Engineer: The target is a CoA-binding domain-containing protein from Bacteroidota, possibly just one domain of it: MITVVLGASTNPRRYSYKAVEVLLEAKHEVIPVSIKKGSVFDLPIQSEYPKDVKIDTIAMYLGAENQKAHYDSILANPPRRIIFNPGTYNPEFQQLLKEKGVDVVNDCVLIMNSRGIY

The starting binder is a nanobody: QVQLQESGGGLVQAGGSLRLSCAASGSISSIDTMGWYRQAPGKQRELVAVIGFIFTYYADSVKGRFTISRDNAKNTVYLQMDSLRPEDTAVYYCNAENDLNPDLQYWGQGTQVTVSS

Folding the sequences together gives this model.
Amino acid sequence: MITVVLGASTNPRRYSYKAVEVLLEAKHEVIPVSIKKGSVFDLPIQSEYPKDVKIDTIAMYLGAENQKAHYDSILANPPRRIIFNPGTYNPEFQQLLKEKGVDVVNDCVLIMNSRGIY
Amino acid sequence: QVQLQESGGGLVQAGGSLRLSCAASGSISSIDTMGWYRQAPGKQRELVAVIGFIFTYYADSVKGRFTISRDNAKNTVYLQMDSLRPEDTAVYYCNAENDLNPDLQYWGQGTQVTVSS
Repeated sequence: MITVVLGASTNPRRYSYKAVEVLLEAKHEVIPVSIKKGSVFDLPIQSEYPKDVKIDTIAMYLGAENQKAHYDSILANPPRRIIFNPGTYNPEFQQLLKEKGVDVVNDCVLIMNSRGIY
Repeated sequence: QVQLQESGGGLVQAGGSLRLSCAASGSISSIDTMGWYRQAPGKQRELVAVIGFIFTYYADSVKGRFTISRDNAKNTVYLQMDSLRPEDTAVYYCNAENDLNPDLQYWGQGTQVTVSS
């Protein structure tokens, strides 16, 4: 299934960097999205959330203020599920997503993957 | 505010081992990762190892020789350094960061590691 990692990073210290690694190891398709330039694990970082590809899951790694730039694009192409990792809580956006029928999850992608419940 | 105190540095022969410790105190709830950097004379500070809640990272130059671990009861992170080489000689710095806000980062004062041939 296709996962967008929103807030992707080329810095191996970041939780989002590790998330791309483990999701690829688990054989998920990953689209890294960030204002950063470059690639992570040979995947080119895209500057915008995809509008022409059906997305199963968003792994959120942006703080609430930085999420605002993506509201319109996500609501226009909503995923089945969005996972708000620790520190990304956003009740305003989460309500809009619930009204669109998106499965809103407050959890850690790395823990979910390690427990086989991703 | 977070305070970091390193210990365990010293002089060791090539092939030997050292264990560095970094004890964290203060407002540690804002810290998501801890790690070790090192800086040799005339070189830039480089990342050595990181430990988060559920993951670790190692620089390629130390993989298989260094091990980072954590004792949550003591709020202490360790760097076990085995098979030491002269090129591992550096000041080692403990670091703590918030993952989403890197302006929230804290540094120890450093501990010298010297590996003689």

Where do they meet?

Analyst: The site includes the target's loop residues P12, R13, R14 and G87, and its helical residues Y15, K18, L110 and I111. The nanobody reaches it with all three CDR loops and framework residue Y37. Numbering is sequential along each chain, with no antibody scheme. Every structure and binding change here is a computational prediction, not an observation.

Engineer: The binder's T33, in CDR1, hydrogen-bonds to the target's R13 through both backbone and side chain, and rests against Y15. Does the T33S variant bind less or more avidly than the start?

Analyst: More avidly, by prediction, so it becomes the current lead. Serine keeps the bonds to R13 and gives up the Y15 contact, which the binder's D32 picks up. Dropping the methyl probably eases the fit while preserving the useful hydroxyl.

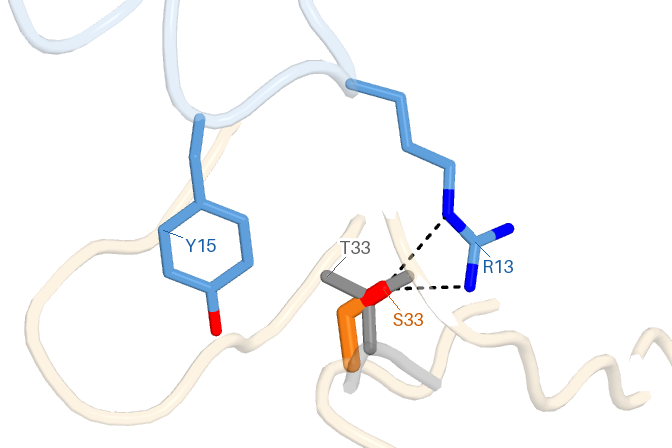
T33S beside the target's R13 and Y15, with the old side chain gray, the new one orange and target residues blue. Only one of the repeated predictions is pictured each time, with dashes for its possible hydrogen bonds; some don't hold up in repeat predictions, and the text doesn't count them.

Engineer: With S33 now holding those bonds to R13, does S33G outperform the current lead?

Analyst: No, it is predicted to underperform badly, and the complex cannot be modelled reliably. Glycine has no hydroxyl to offer R13 and may also loosen the loop.

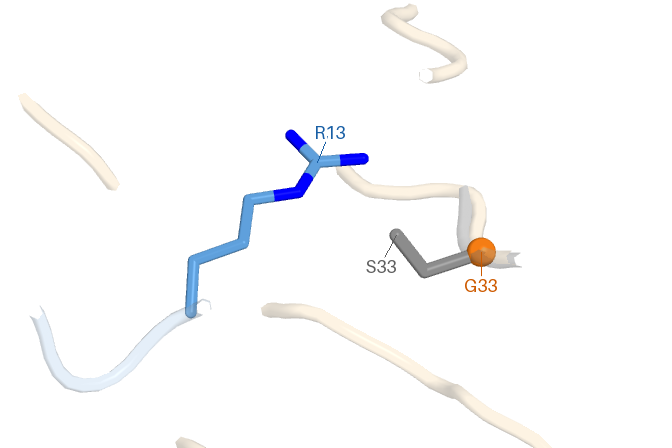
S33G laid onto the earlier design's pose, near the target's R13.

Engineer: In CDR2, the binder's F53 makes a backbone hydrogen bond to the target's Y15. What's the binding verdict on F53R?

Analyst: Unfavorable: much weaker predicted binding, with no trustworthy placement. Arginine could make the same backbone bond, so the loss may come from replacing a ring with a flexible, charged chain.

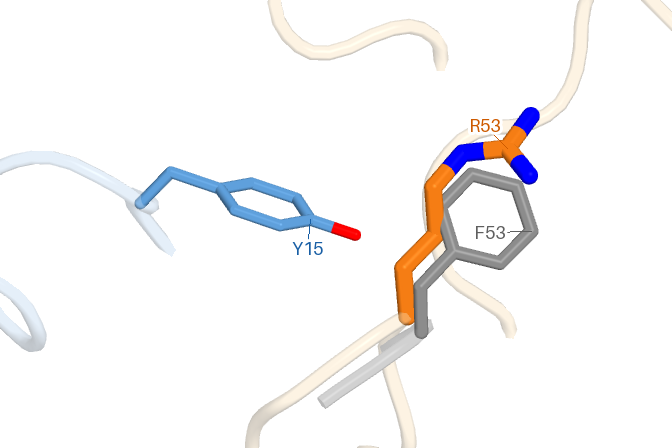
F53R laid onto the earlier design's pose, near the target's Y15.

Engineer: What would you anticipate from F53A, at that same backbone link to Y15?

Analyst: A steep predicted decline. Alanine only grazes Y15, and the hydrogen bond is gone. The phenyl ring may help hold the backbone where that bond can form.

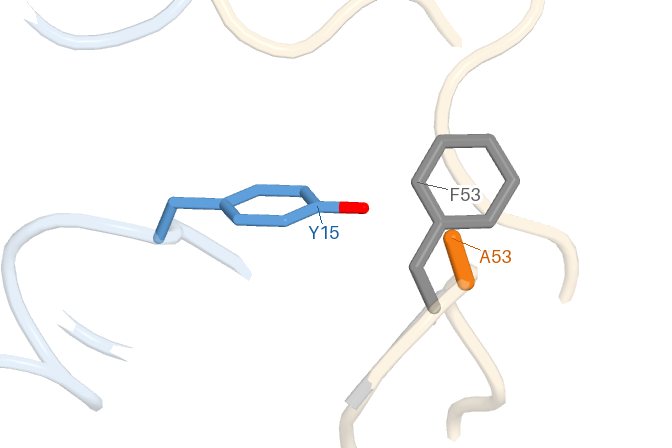
F53A with the target's Y15.

Engineer: The binder's D99, in CDR3, forms a salt bridge with the target's R14, hydrogen-bonds to R14 and the Y15 backbone, and lies against both. Does D99W cost us anything?

Analyst: Yes, a great deal of predicted binding, and the docking becomes uncertain. Tryptophan removes the charge that pairs with R14 and probably crowds a spot suited to a short polar group.

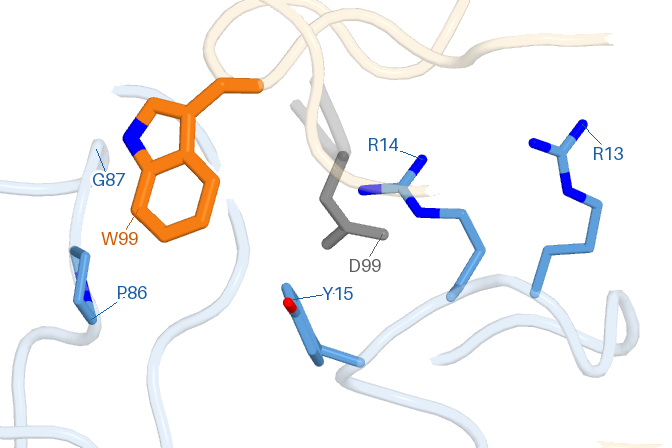
D99W with the target's R13, R14, Y15, P86 and G87.

Engineer: Next door, the binder's L100 rests on the target's G87. Does L100W bind less or more avidly than the current lead?

Analyst: Far less avidly in the prediction, with no dependable arrangement of the chains. A broad, rigid indole may be too large to settle against this loop.

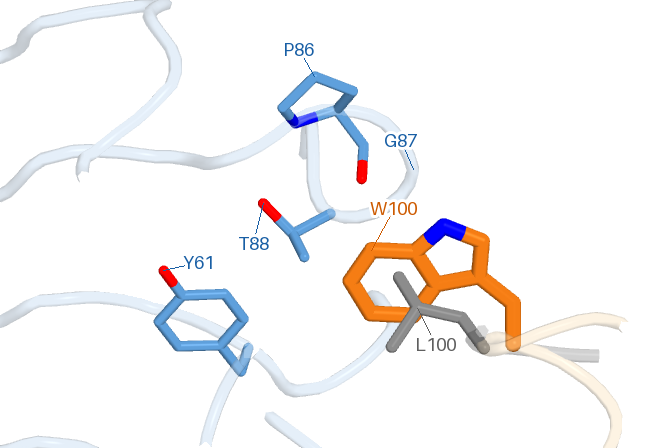
L100W with the target's Y61, P86, G87 and T88.

Engineer: Back at S33, the binder's hydrogen-bond partner for R13, does S33N outperform the current lead?

Analyst: No, its computed binding is far poorer, and its position is unresolved. Asparagine can hydrogen-bond, but its amide is larger and reaches farther than a hydroxyl, so polarity alone seems insufficient.

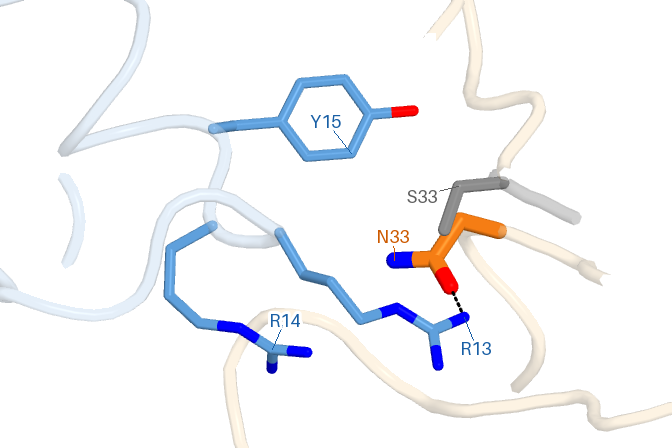
S33N with the target's R13, R14 and Y15.

Engineer: The binder's N98, in CDR3, only brushes the target's R14. What's the verdict on N98D?

Analyst: Unfavorable: predicted binding falls sharply, and no convincing complex emerges. So faint a contact doesn't explain this. Possibly another acid between the binder's E97 and D99 disturbs the loop, despite the target's nearby positive charge.

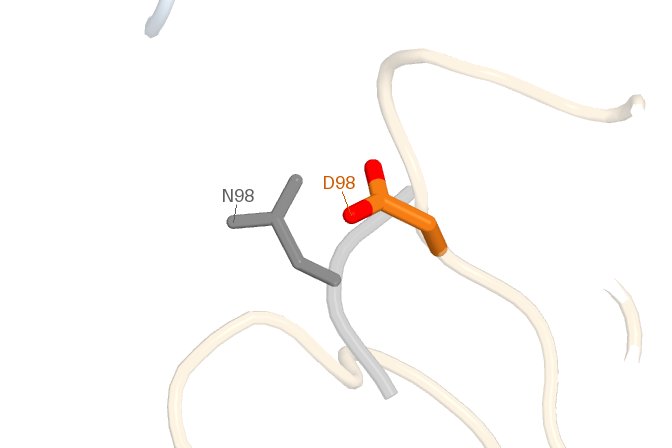
N98D, with no target residue close enough to be drawn.

Engineer: What would you anticipate from F53Q, where the binder's phenylalanine has its backbone bond to Y15?

Analyst: A large predicted decline, without a reliable binding geometry. Glutamine joins arginine and alanine, which suggests that neither length nor polarity substitutes for the ring.

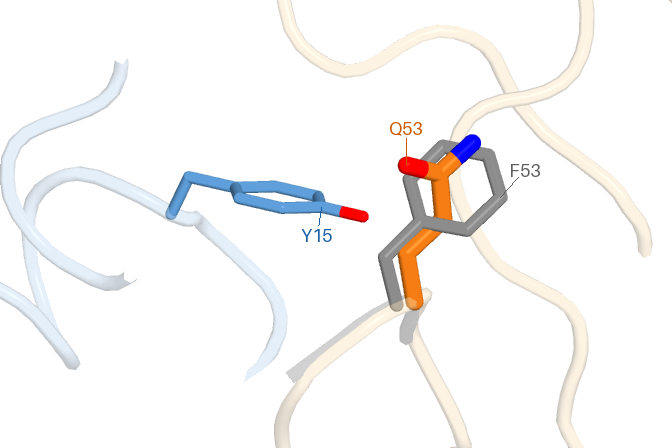
F53Q with the target's Y15.

Engineer: The binder's E97, in CDR3, lies against the target's R13 and forms salt bridges with both R13 and R14. Does E97I cost us anything?

Analyst: Yes, binding is lost in the prediction, though less drastically than with D99W. Isoleucine still touches R13, and the binder's P102 gains contact with R14, but the salt bridges vanish. Nonpolar contact apparently cannot repay the lost charge pairing.

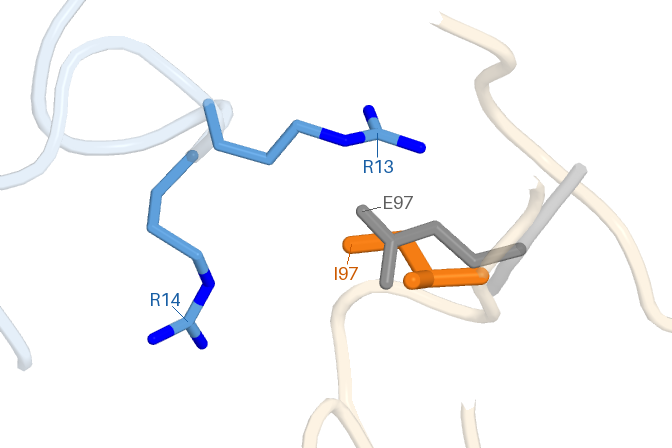
E97I with the target's R13 and R14.

Engineer: The binder's G52, in CDR2, makes only glancing contact with the target's Y15. Does G52A bind less or more avidly than the current lead?

Analyst: More avidly, as modelled, making T33S/G52A the current lead. Alanine sits against Y15, and the binder's F55 gains contact with the target's L110, although D32 no longer nestles against Y15. The methyl probably fills a small gap and may steady the loop.

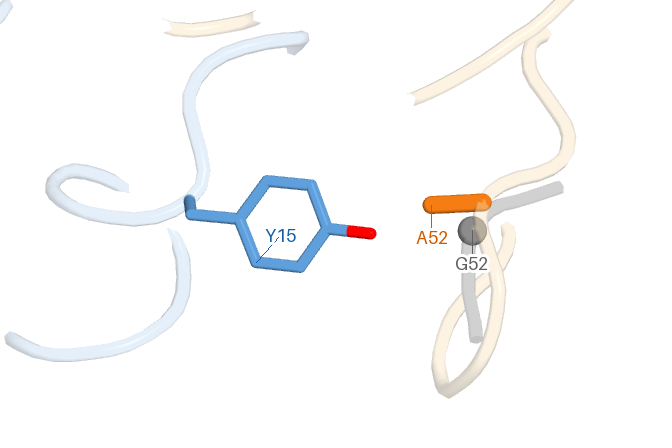
G52A with the target's Y15.

Engineer: The binder's F55 now presses against the target's Y15, K18 and L110. Does F55M outperform the current lead?

Analyst: No, it is expected to underperform severely, and its placement is doubtful. Methionine is hydrophobic too, but probably lacks the flat, rigid face needed to span the tyrosine, leucine and lysine side chains.

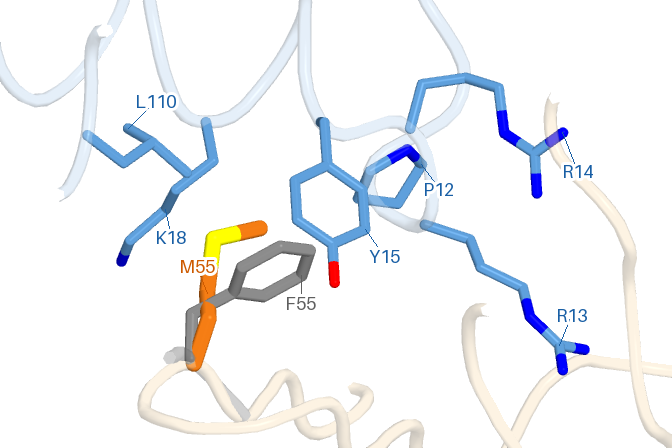
F55M laid onto the earlier design's pose, with target residues including Y15, K18 and L110.

Engineer: Beside it, the binder's I54 contacts the target's L110 and I111. What's the verdict on I54D?

Analyst: Unfavorable: far weaker predicted binding, with no credible docked structure. Aspartate would have to shed water against a greasy helical patch that offers no compensating charge, a likely source of the penalty.

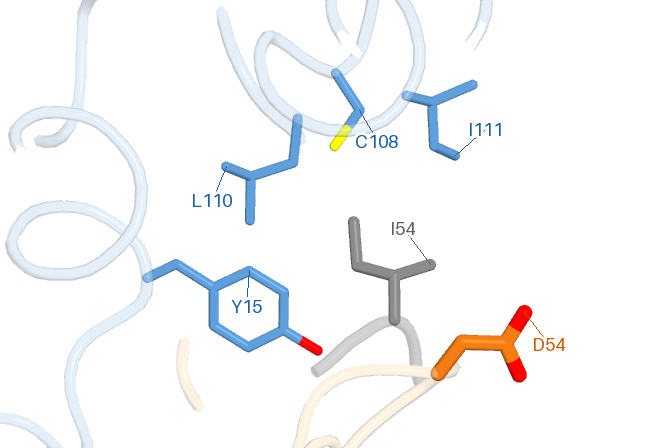
I54D laid onto the earlier design's pose, with the target's Y15, C108, L110 and I111.

Engineer: What would you anticipate from S33I, given the binder's serine and its bonds to R13?

Analyst: A major predicted decline. Isoleucine reaches Y15 but loses the bonds to R13, and the binder's D32 loses a backbone hydrogen bond to Y15. Taken with glycine, asparagine and threonine, this suggests the position needs a hydroxyl with little extra bulk.

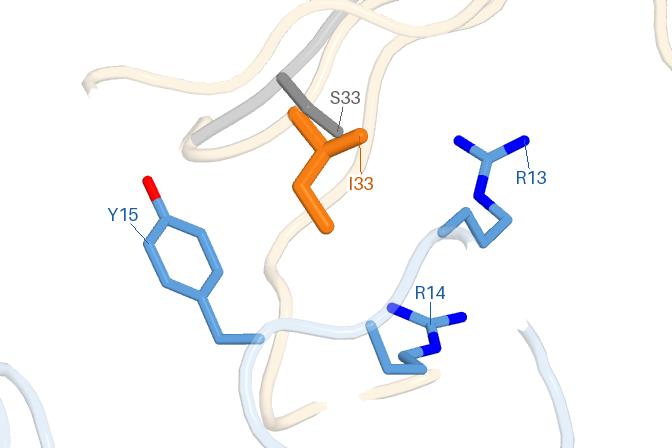
S33I with the target's R13, R14 and Y15.

Engineer: The binder's M34, in CDR1, hardly reaches the target's R13. Does M34I cost us anything?

Analyst: No, it gains predicted binding, and the current lead becomes T33S/M34I/G52A. Isoleucine is just as marginal to R13, so the contacts don't explain the gain. This position usually faces the nanobody's core, where a branched side chain might brace CDR1.

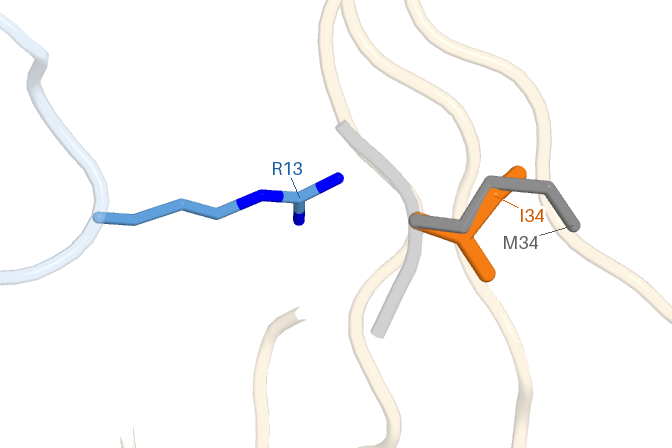
M34I with the target's R13.

Engineer: The binder's L100 still lies on the target's G87. Does L100I bind less or more avidly than the current lead?

Analyst: More avidly, the prediction says, and the swap joins the current lead. Isoleucine keeps G87 and adds the target's Y61 and T88. It matches leucine in size but branches closer to the backbone. Given the tryptophan result, shape seems to help here where added bulk does not.

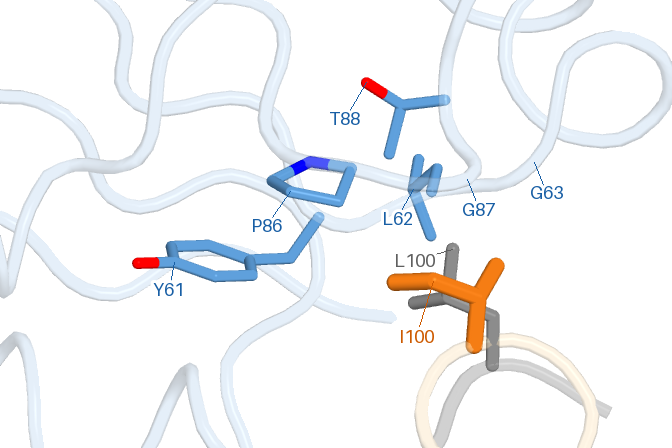
L100I with target residues including Y61, G87 and T88.

Engineer: The binder's F53 retains its backbone bond to Y15. Does F53W outperform the current lead?

Analyst: No, they are predicted to perform alike, so phenylalanine stays. Tryptophan preserves the bond. Since arginine, alanine and glutamine all fare much worse, an aromatic ring seems to matter, though a backbone contact alone doesn't show why.

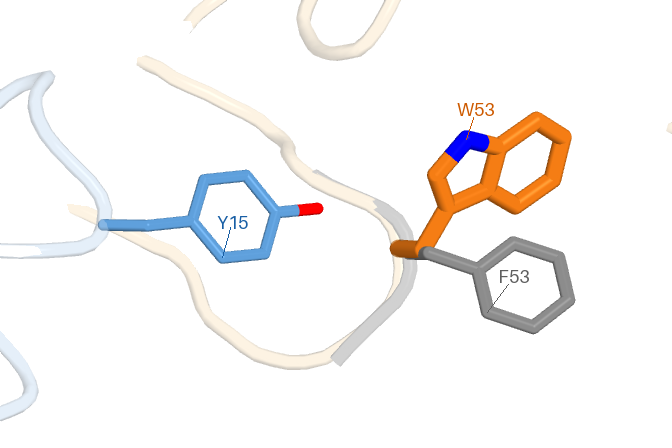
F53W with the target's Y15.

Engineer: Which design is best overall?

Analyst: T33S/M34I/G52A/L100I, which has a confidently modelled interface and is predicted to bind far better than the start. Its sequence is: QVQLQESGGGLVQAGGSLRLSCAASGSISSIDSIGWYRQAPGKQRELVAVIAFIFTYYADSVKGRFTISRDNAKNTVYLQMDSLRPEDTAVYYCNAENDINPDLQYWGQGTQVTVSS

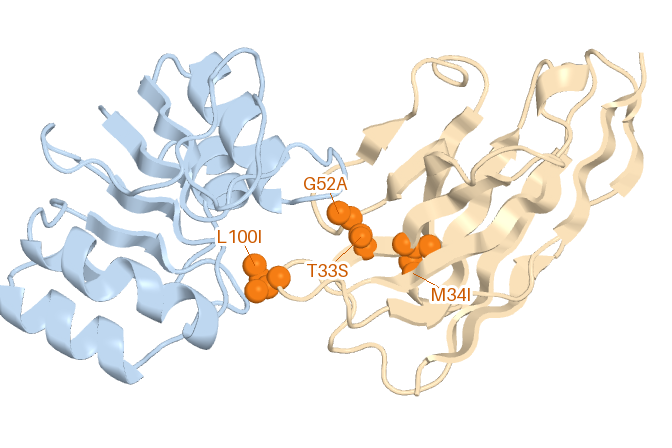
The whole final complex, with the target pale blue, the binder pale orange and the side chains that differ from the start as orange spheres.

Engineer: What does this target want from a binder?

Analyst: Around the target's R13 and R14, the predictions favor precisely placed polar groups: a small hydroxyl at binder position 33 and acids at 97 and 99. The binder's Y37 and N95 also hydrogen-bond to R13, while V50 rests on R13 and Y57 on P12, though no swap probes these.

Toward the target's Y15, K18, L110 and I111, they favor a nonpolar CDR2, with alanine at 52, an aromatic at 53, isoleucine at 54 and phenylalanine at 55. Isoleucine is also preferred at binder position 100, against the target's Y61, G87 and T88, and at 34, perhaps for internal support.

They argue against losing the hydroxyl at 33, removing the rings at 53 or 55, trading the acids for hydrophobic residues, adding an acid at 54 or 98, or putting tryptophan at 100. The predicted gains come from small adjustments of shape that leave the hydrogen bonds and salt bridges to the target's arginines largely intact.